# Minibinder variants against a DUF488 domain-containing protein

The target was a DUF488 domain-containing protein from Oceanidesulfovibrio indonesiensis.

Target sequence: METPIMPTNKIGMSYYGKESQFQNPVGITSGIPSGSSLSSNRHAPWLSPPFDISAKFNKGEISYAALKEIYRQLVAIDLEQFRCTIDALFDRFGNGIVLLGCQKNPSKCHRSILAEFINEHTEHQAVEVSEQHQLIEVDYAQIIADNPL

Starting binder sequence: MSLLEIYKEYQRQLNAGLRKTASMGEGGFDALLEFFRKNPSVLRFFLRQVTGIDKDFVKNSSVDELFANPSIMEYIQNMFDSMELVVKRLKRR

Modelled complex:
Amino acid sequence: METPIMPTNKIGMSYYGKESQFQNPVGITSGIPSGSSLSSNRHAPWLSPPFDISAKFNKGEISYAALKEIYRQLVAIDLEQFRCTIDALFDRFGNGIVLLGCQKNPSKCHRSILAEFINEHTEHQAVEVSEQHQLIEVDYAQIIADNPL
Amino acid sequence: MSLLEIYKEYQRQLNAGLRKTASMGEGGFDALLEFFRKNPSVLRFFLRQVTGIDKDFVKNSSVDELFANPSIMEYIQNMFDSMELVVKRLKRR
Repeated sequence: METPIMPTNKIGMSYYGKESQFQNPVGITSGIPSGSSLSSNRHAPWLSPPFDISAKFNKGEISYAALKEIYRQLVAIDLEQFRCTIDALFDRFGNGIVLLGCQKNPSKCHRSILAEFINEHTEHQAVEVSEQHQLIEVDYAQIIADNPL
Repeated sequence: MSLLEIYKEYQRQLNAGLRKTASMGEGGFDALLEFFRKNPSVLRFFLRQVTGIDKDFVKNSSVDELFANPSIMEYIQNMFDSMELVVKRLKRR
């Protein structure tokens, strides 16, 4: 089956459960969820928040705004390294990467925070991949703002 | 020191160790393992980013016991390989 090729300069954003639909999926969570067929060598956990922070968010113990602040401060320690880290995903995995978070809803997933950072600091553009493989330009700053404490 | 400031300090140490060892070429991976032996708290911080590894095992095991775990070594190797690519791009700037 032919899988659509992602346009140049775009990075797909999606979630676990859809990985078999993509030619080039890459996991960005602390661990690969049970039931996923994703190979462990397609996993970039260094792009996730520390596990205990993710756990607190999932339990409702910290807000999405707090998750965003923590994640952004850790990634921003070295922005040049961040830019190179994103570029190196293409060196390692090839073109047409789709980054996988845990939650179907992007407003409840750290992938939207990462996507906003990619859009702000790299030459790439993060886009959501719909159920029908349409590329959706999401205003990640707006969906994050719409999820206050 | 707040929890966030602690995480930021560990992240700085991890970044520095990875960049230095990933820049070495031959022998760099062994140098990374030695960096973790000298800095076990940084290794444990690094491993906290990975689920599927028992937190009590990470907390209570010696560094050499951690290195004997194939899943942990695979994760370290994957991170090192990724950092080598990052360092190549950093050198071009």

All structures and effects reported here came from a structural model and, although plausible, remain predictions untested by experiment.

## 1. Tyr10His and Val58Ile

Mutating binder tyrosine 10 to histidine and valine 58 to isoleucine was computed to be neutral. Neither position, in helices 1 and 4 respectively, made steady contact with the target before or after mutation. The starting design remained the parent, the design from which further variants were made.

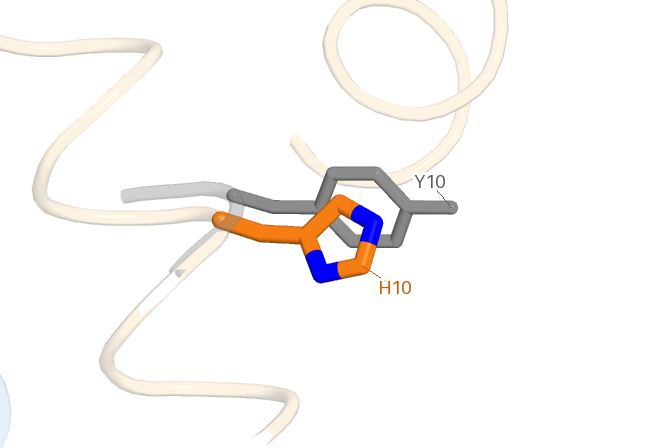
Tyr10His is shown with the old side chain in gray and the new one in orange; target residues, blue in the close-ups, are too distant to appear here. Each close-up shows one of several predicted models, with close polar atoms joined by dashes; the text goes by what most predictions agree on, which may be fewer bonds.

## 2. Arg19Leu and Arg89Glu

The calculation strongly disfavored arginine 19 to leucine combined with arginine 89 to glutamate. In helix 1, Leu19 lost the salt bridge to target Asp78. In helix 6, Glu89 placed a negative charge beside target Asp87 and Asp91, which had both paired with the arginine. Lost attraction and new repulsion at this acidic surface probably contributed, and the variant was discarded.

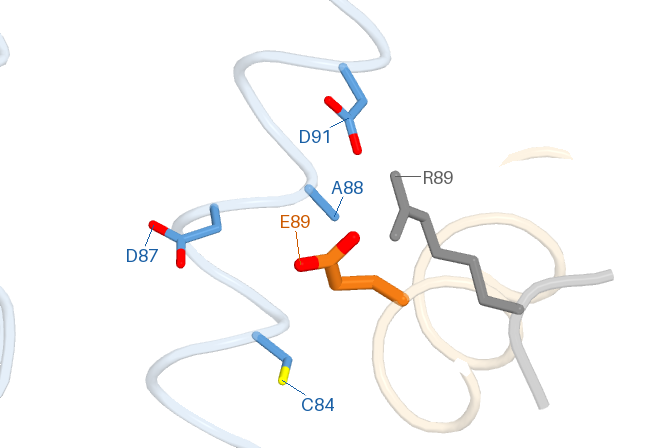
Arg89Glu is shown with target Cys84, Asp87, Ala88 and Asp91, with the old binder laid onto the new pose.

## 3. Lys8Glu and Leu85Val

Changing lysine 8 to glutamate and leucine 85 to valine was computed to be strongly unfavorable. Glu8, in helix 1, still lay against target Ile77 but lacked the lysine's hydrogen bond to Gln73. The shorter Val85, in helix 6, touched target Ala88 and Asp91 but no longer reached Arg92, which also lost its hydrogen bonds with binder Asn78. Either site could have accounted for the decline, and the parent was retained.

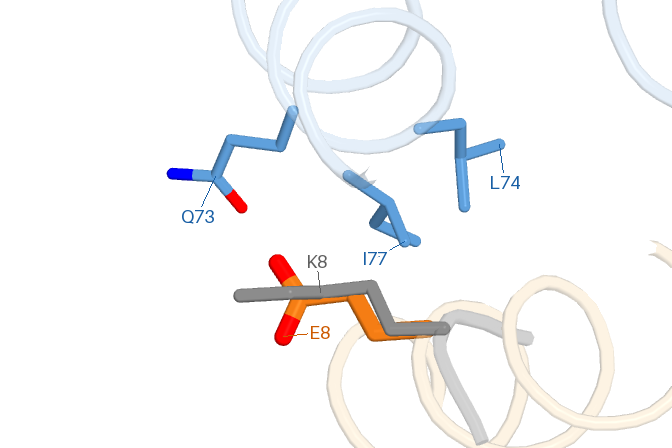
Lys8Glu is shown with target Gln73, Leu74 and Ile77.

## 4. Gln49Leu and Met79Asn

The variant with glutamine 49 to leucine and methionine 79 to asparagine was heavily disfavored by the calculation and was dropped. The model could not place it reliably on the target. In the parent, the backbone of Gln49 in helix 3 had hydrogen-bonded to target Ser30, and Met79 in helix 6 had rested against target Trp46. A short, polar asparagine might cover that ring poorly, but this could not be checked.

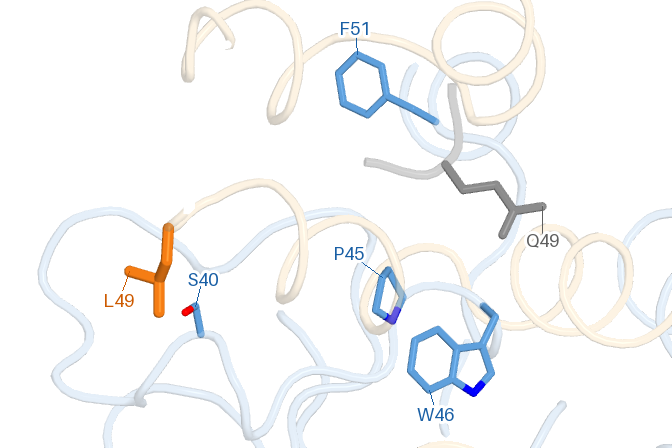
Gln49Leu is shown near target Ser40, Pro45, Trp46 and Phe51, with the variant laid onto the parent's pose.

## 5. Tyr75Lys and Leu90Lys

Tyrosine 75 to lysine and leucine 90 to lysine, both in helix 6, were together computed to be unfavorable. Lys90 kept contact with target Glu80 and Cys84 and gained a salt bridge to Asp78. However, Lys75 lost the tyrosine's packing against target Pro45, and binder Thr51 lost its hydrogen bonds to the target loop at Ser30 and Gly31. The new ion pair apparently did not compensate, so the parent stood.

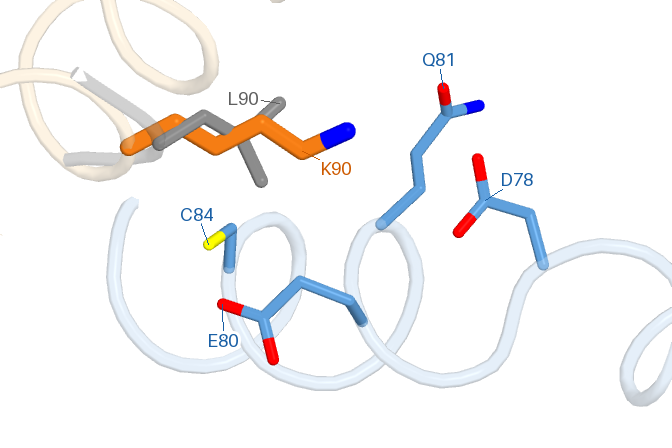
Leu90Lys is shown with target Asp78, Glu80, Gln81 and Cys84.

## 6. Thr51Pro and Tyr75Lys

The calculation was indifferent to threonine 51 to proline paired with tyrosine 75 to lysine. Pro51, in helix 3, replaced the threonine's hydrogen bonds with packing against target Ser30, Gly31, Ile32 and His43, while Lys75 only grazed target Ser40. Binder Phe45 and Gln49 gained contact with target Pro50. The new packing may have offset the losses, showing that Tyr75 was dispensable in this setting. The parent was unchanged.

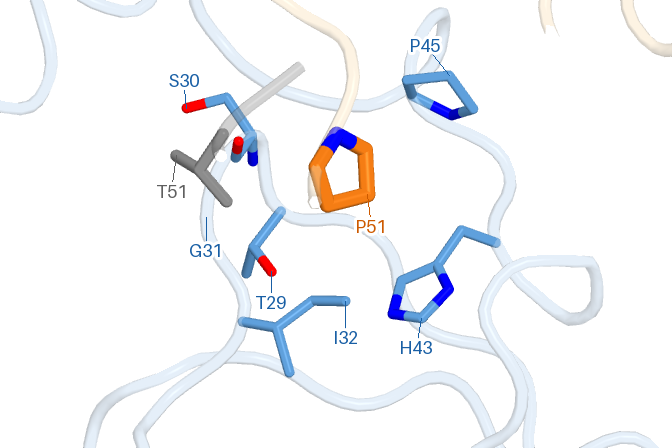
Thr51Pro is shown with target Thr29, Ser30, Gly31, Ile32, His43 and Pro45, with the old binder laid onto the new pose.

## 7. Ser82Thr and Arg89Tyr

Mutating serine 82 to threonine and arginine 89 to tyrosine, both in helix 6, was computed to be unfavorable. Thr82 preserved the serine's contact with target Trp46 and hydrogen bond to Arg92. Tyr89 packed more widely and hydrogen-bonded to target Asp91, but its neutral ring could not replace the salt bridges to Asp87 and Asp91. The missing charge was the likelier cause, and neither mutation was kept.

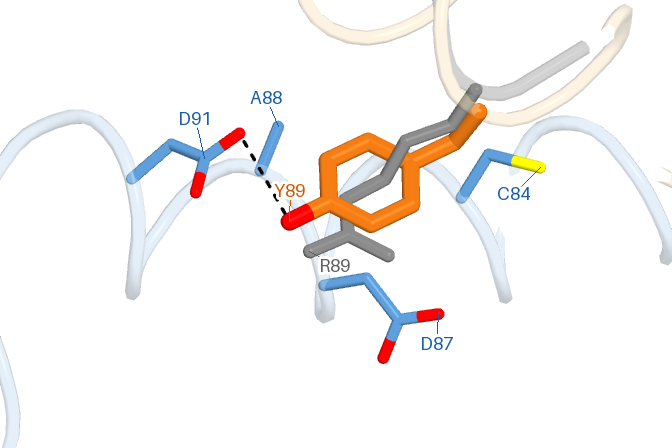
Arg89Tyr is shown with target Cys84, Asp87, Ala88 and Asp91.

## 8. Met83Arg and Val86Ser

Methionine 83 to arginine with valine 86 to serine was disfavored by the calculation. In helix 6, Arg83 leaned on target Gln81, which the methionine had only brushed. Val86 had packed against target Cys84 and Thr85, whereas Ser86 kept the Cys84 contact and hydrogen-bonded to Gln81 and Thr85. Binder Arg89 also lost its salt bridge to target Asp87. Polar bonds may have been a poor exchange for nonpolar packing, and the parent was retained.

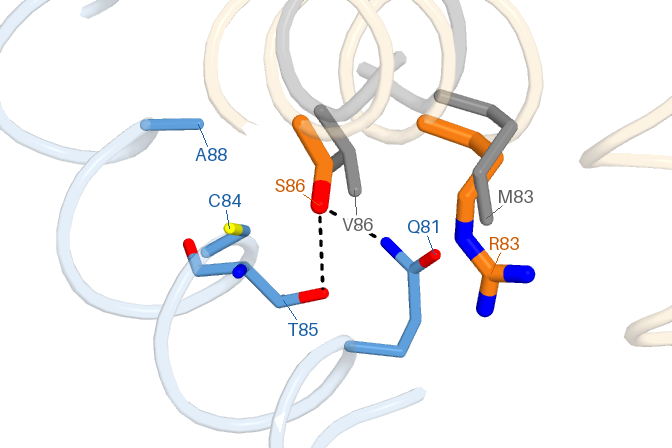
Val86Ser and Met83Arg are shown with target Gln81, Cys84, Thr85 and Ala88.

## 9. Ser82Pro and Arg89Met

The combination of serine 82 to proline and arginine 89 to methionine was computed to be unfavorable and was set aside. Pro82 touched target Trp46 and Arg92 but lost the hydrogen bond to the latter, and proline could also have strained helix 6. Met89 lay against target Cys84, Asp87 and Ala88 without forming salt bridges, again suggesting that packing could not replace a positive charge there.

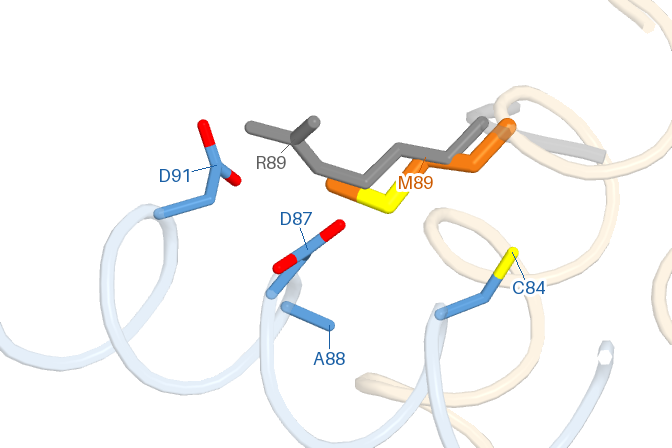
Arg89Met is shown with target Cys84, Asp87, Ala88 and Asp91.

## 10. Leu85Ile and Leu90Phe

The calculation disfavored leucine 85 to isoleucine together with leucine 90 to phenylalanine. Ile85 kept contact with target Asp91 and Arg92 and added Ala88, while Phe90 touched target Glu80 and Cys84 as the leucine had. Binder Asn78 lost a hydrogen bond to target Arg92, but these modest differences did not clearly explain the outcome. Both leucines stayed.

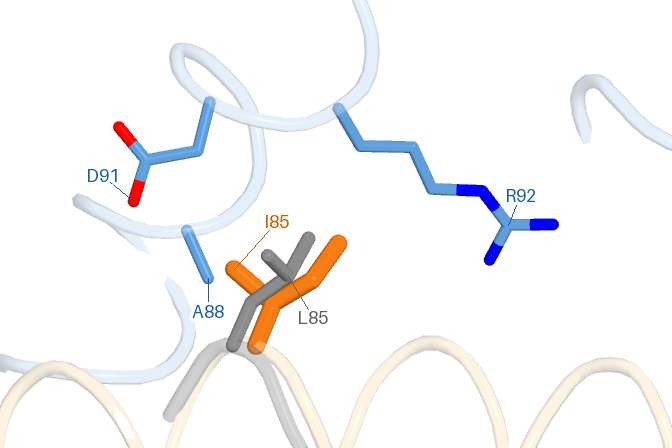
Leu85Ile is shown with target Ala88, Asp91 and Arg92.

## 11. Leu4Phe and Arg48Leu

Changing leucine 4 to phenylalanine and arginine 48 to leucine was computed to be unfavorable. Phe4, in helix 1, kept contact with target Ile70 and added Gln73. Leu48, in helix 3, lost both the salt bridge to target Asp52 and the backbone hydrogen bond with Phe51. Nearby binder Thr51 lost its bond to target Gly31, so loosening along the target's loops and adjoining helix was a possible cause. The parent was kept.

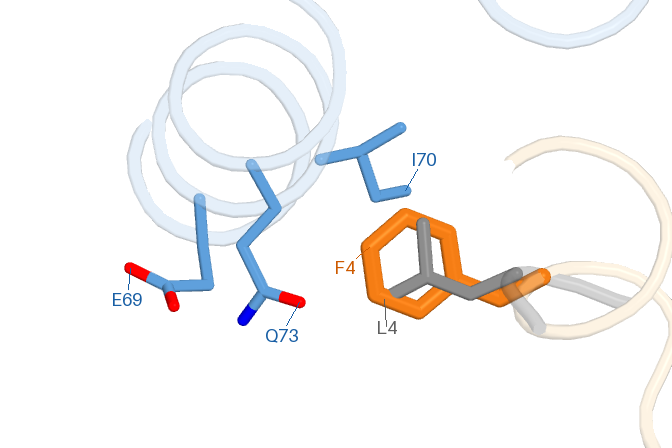
Leu4Phe is shown with target Glu69, Ile70 and Gln73.

## 12. Met79Arg and Ser82Phe

Methionine 79 to arginine with serine 82 to phenylalanine was strongly favored by the calculation. Arg79 maintained the packing against target Trp46. Where the small serine had touched Trp46 and hydrogen-bonded to Arg92, Phe82 packed against target Trp46, Thr85, Ala88, Leu89 and Arg92. Filling this largely hydrophobic pocket probably outweighed the hydrogen bonds lost at binder Glu74, Asn78 and position 82, although neither mutation was tested alone. This variant became the parent.

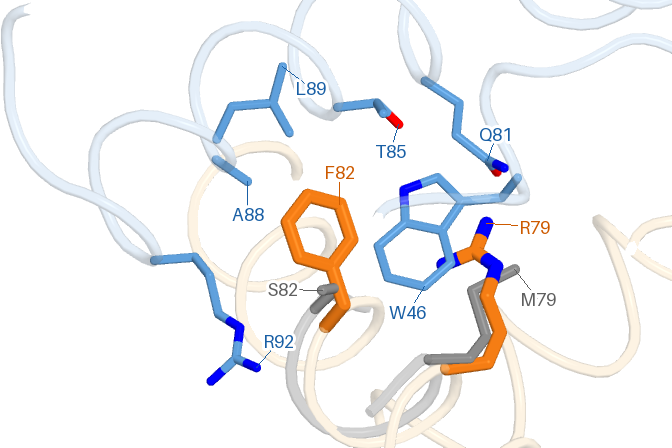
Ser82Phe and Met79Arg are shown with target Trp46, Gln81, Thr85, Ala88, Leu89 and Arg92.

## 13. Leu4Met and Arg19Tyr

Mutating leucine 4 to methionine and arginine 19 to tyrosine was computed to be highly unfavorable. No dependable binding arrangement emerged. In the parent, Leu4 had contacted target Ile70 and Arg19 had paired with target Asp78. As in variant 2, removing that arginine's charge accompanied a large decline, though its share was uncertain. The variant was discarded.

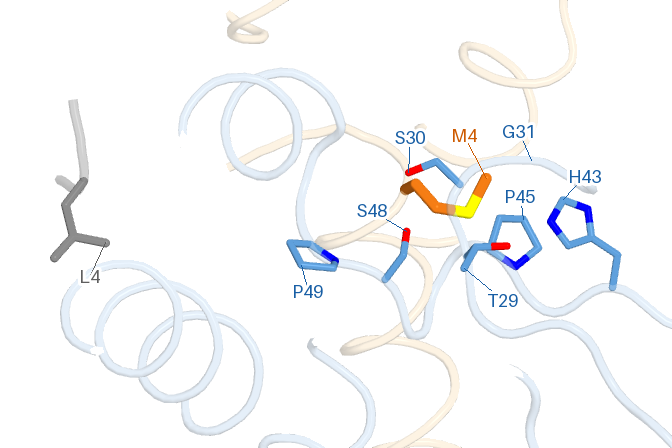
Leu4Met is shown with target Thr29, Ser30, Gly31, His43, Pro45, Ser48 and Pro49, with the variant laid onto the parent's pose.

## 14. Arg12Tyr and Val86Ser

The calculation strongly disfavored arginine 12 to tyrosine combined with valine 86 to serine. Tyr12, in helix 1, lay against target Ile77 as the arginine had. Ser86 retained target Cys84 but lost Thr85, this time forming no hydrogen bonds. Together with variant 8, this suggested a preference for valine's nonpolar bulk, although the contacts did not explain the size of the effect. The parent stood.

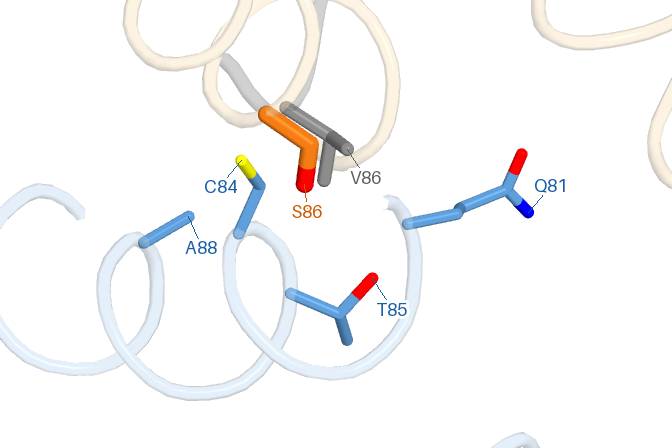
Val86Ser is shown with target Gln81, Cys84, Thr85 and Ala88.

## 15. Leu3Phe and Arg48Ala

Leucine 3 to phenylalanine with arginine 48 to alanine made little computed difference. Position 3, in helix 1, had no steady target contact with either side chain. Ala48 gave up the salt bridge to target Asp52 but, unlike Leu48 in variant 11, kept the backbone hydrogen bond with Phe51. The backbone may therefore have mattered more than the charge. Neither mutation was carried forward.

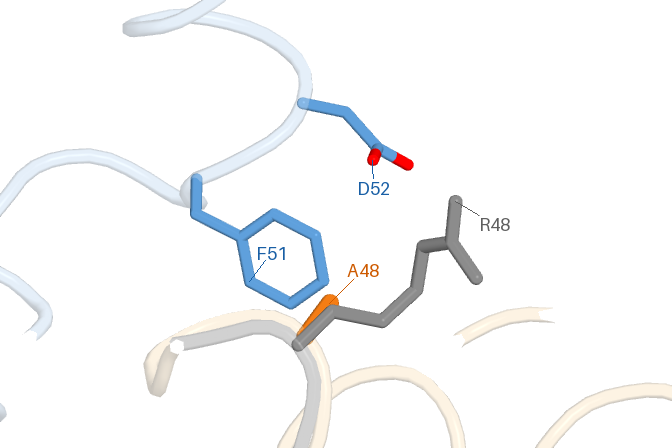
Arg48Ala is shown with target Phe51 and Asp52.

## 16. Gln49Thr and Arg93Thr

Changing glutamine 49 to threonine and arginine 93 to threonine was computed to be neutral. Thr49 preserved the backbone hydrogen bond to target Ser30. At the binder's C-terminus, Thr93 traded packing against target Glu80 and Cys84 for a hydrogen bond to Glu80. Both sites appeared to tolerate a small polar residue, and the parent was unchanged.

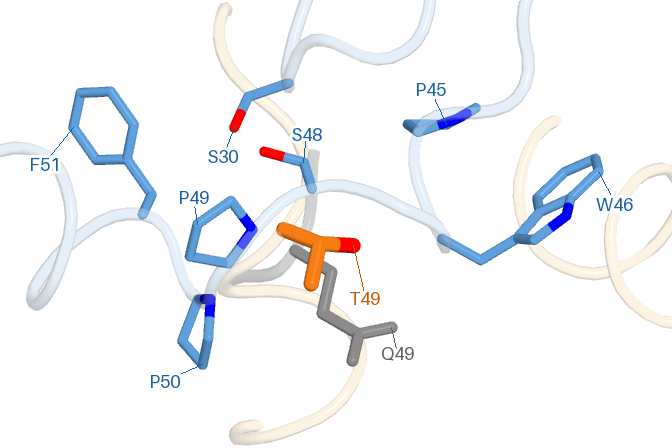
Gln49Thr is shown with target Ser30, Pro45, Trp46, Ser48, Pro49, Pro50 and Phe51.

## 17. Leu85Met and Arg89Phe

Leucine 85 to methionine with arginine 89 to phenylalanine was heavily disfavored by the calculation. The modelled complex was too uncertain to interpret. In the parent, Leu85 had rested against target Arg92 and Arg89 had formed a salt bridge with target Asp91. Phenylalanine could not supply that charge, which fit the earlier results at position 89. The variant was dropped.

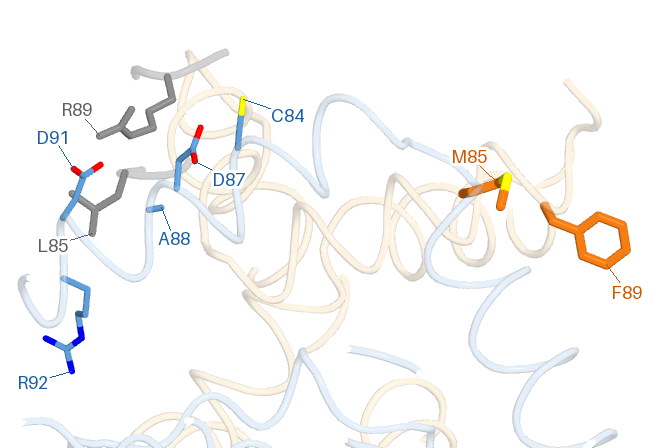
Arg89Phe and Leu85Met are shown with target Cys84, Asp87, Ala88, Asp91 and Arg92, with the variant laid onto the parent's pose.

## 18. Gln11Tyr and Thr51Val

Mutating glutamine 11 to tyrosine and threonine 51 to valine was computed to be favorable. In helix 1, Gln11 had touched target Leu74 and Ile77, whereas Tyr11 spanned Pro50 and Leu74, a nonpolar surface suited to a ring. Val51 lost the threonine's contacts with target Ser30 and Phe51 but formed a backbone hydrogen bond with Gly31. Binder Gln49 gained packing against target Pro50 and a backbone bond with Phe51. Either mutation could have driven the gain, and both were kept.

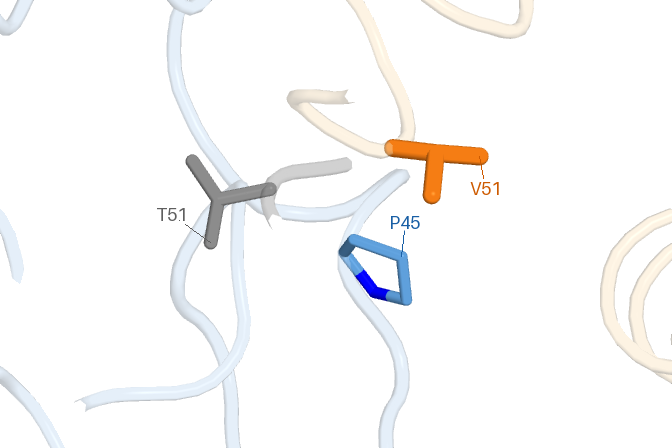
Thr51Val is shown with target Pro45, with the old binder laid onto the new pose.

## Final design and target preferences

Variant 18 was the best design, carrying Tyr11, Val51, Arg79 and Phe82. The calculation strongly favored it over the starting design and modelled its interface with confidence.

Final binder sequence: MSLLEIYKEYYRQLNAGLRKTASMGEGGFDALLEFFRKNPSVLRFFLRQVVGIDKDFVKNSSVDELFANPSIMEYIQNRFDFMELVVKRLKRR

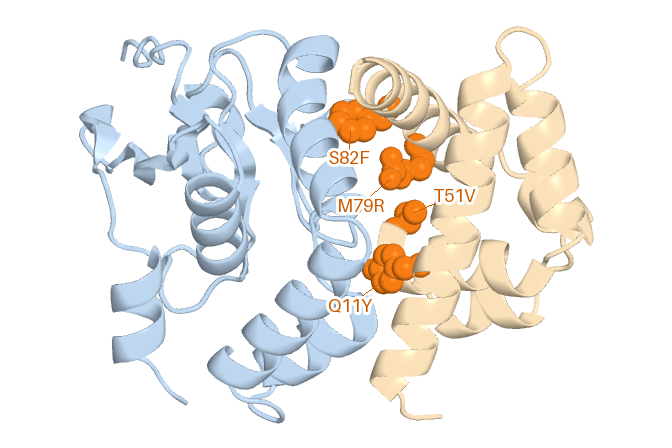
The final complex is shown with the target in pale blue, the binder in pale orange and the side chains that differ from the start as orange spheres.

Because mutations came in pairs, preferences at single positions were inferred. The predictions favored a large aromatic residue at binder position 82, filling the target pocket formed by Trp46, Thr85, Ala88, Leu89 and Arg92, with a long side chain at position 79 against Trp46. They also favored a ring at position 11, over target Pro50 and Leu74, and retention of the aliphatic binder residues Leu85, Val86 and Leu90 along the target helix from Glu80 to Arg92.

Positive charge was favored at binder position 89, facing target Asp87 and Asp91, and at position 19, facing Asp78, while binder Lys8 supplied a hydrogen bond to target Gln73. Binder residues 48 to 51 allowed more side-chain variety and appeared to contribute largely through backbone bonds to target Ser30, Gly31 and Phe51. The predictions argued against neutral or acidic replacements for binder Arg19 and Arg89, glutamate at position 8, serine at position 86, and replacement of Leu85.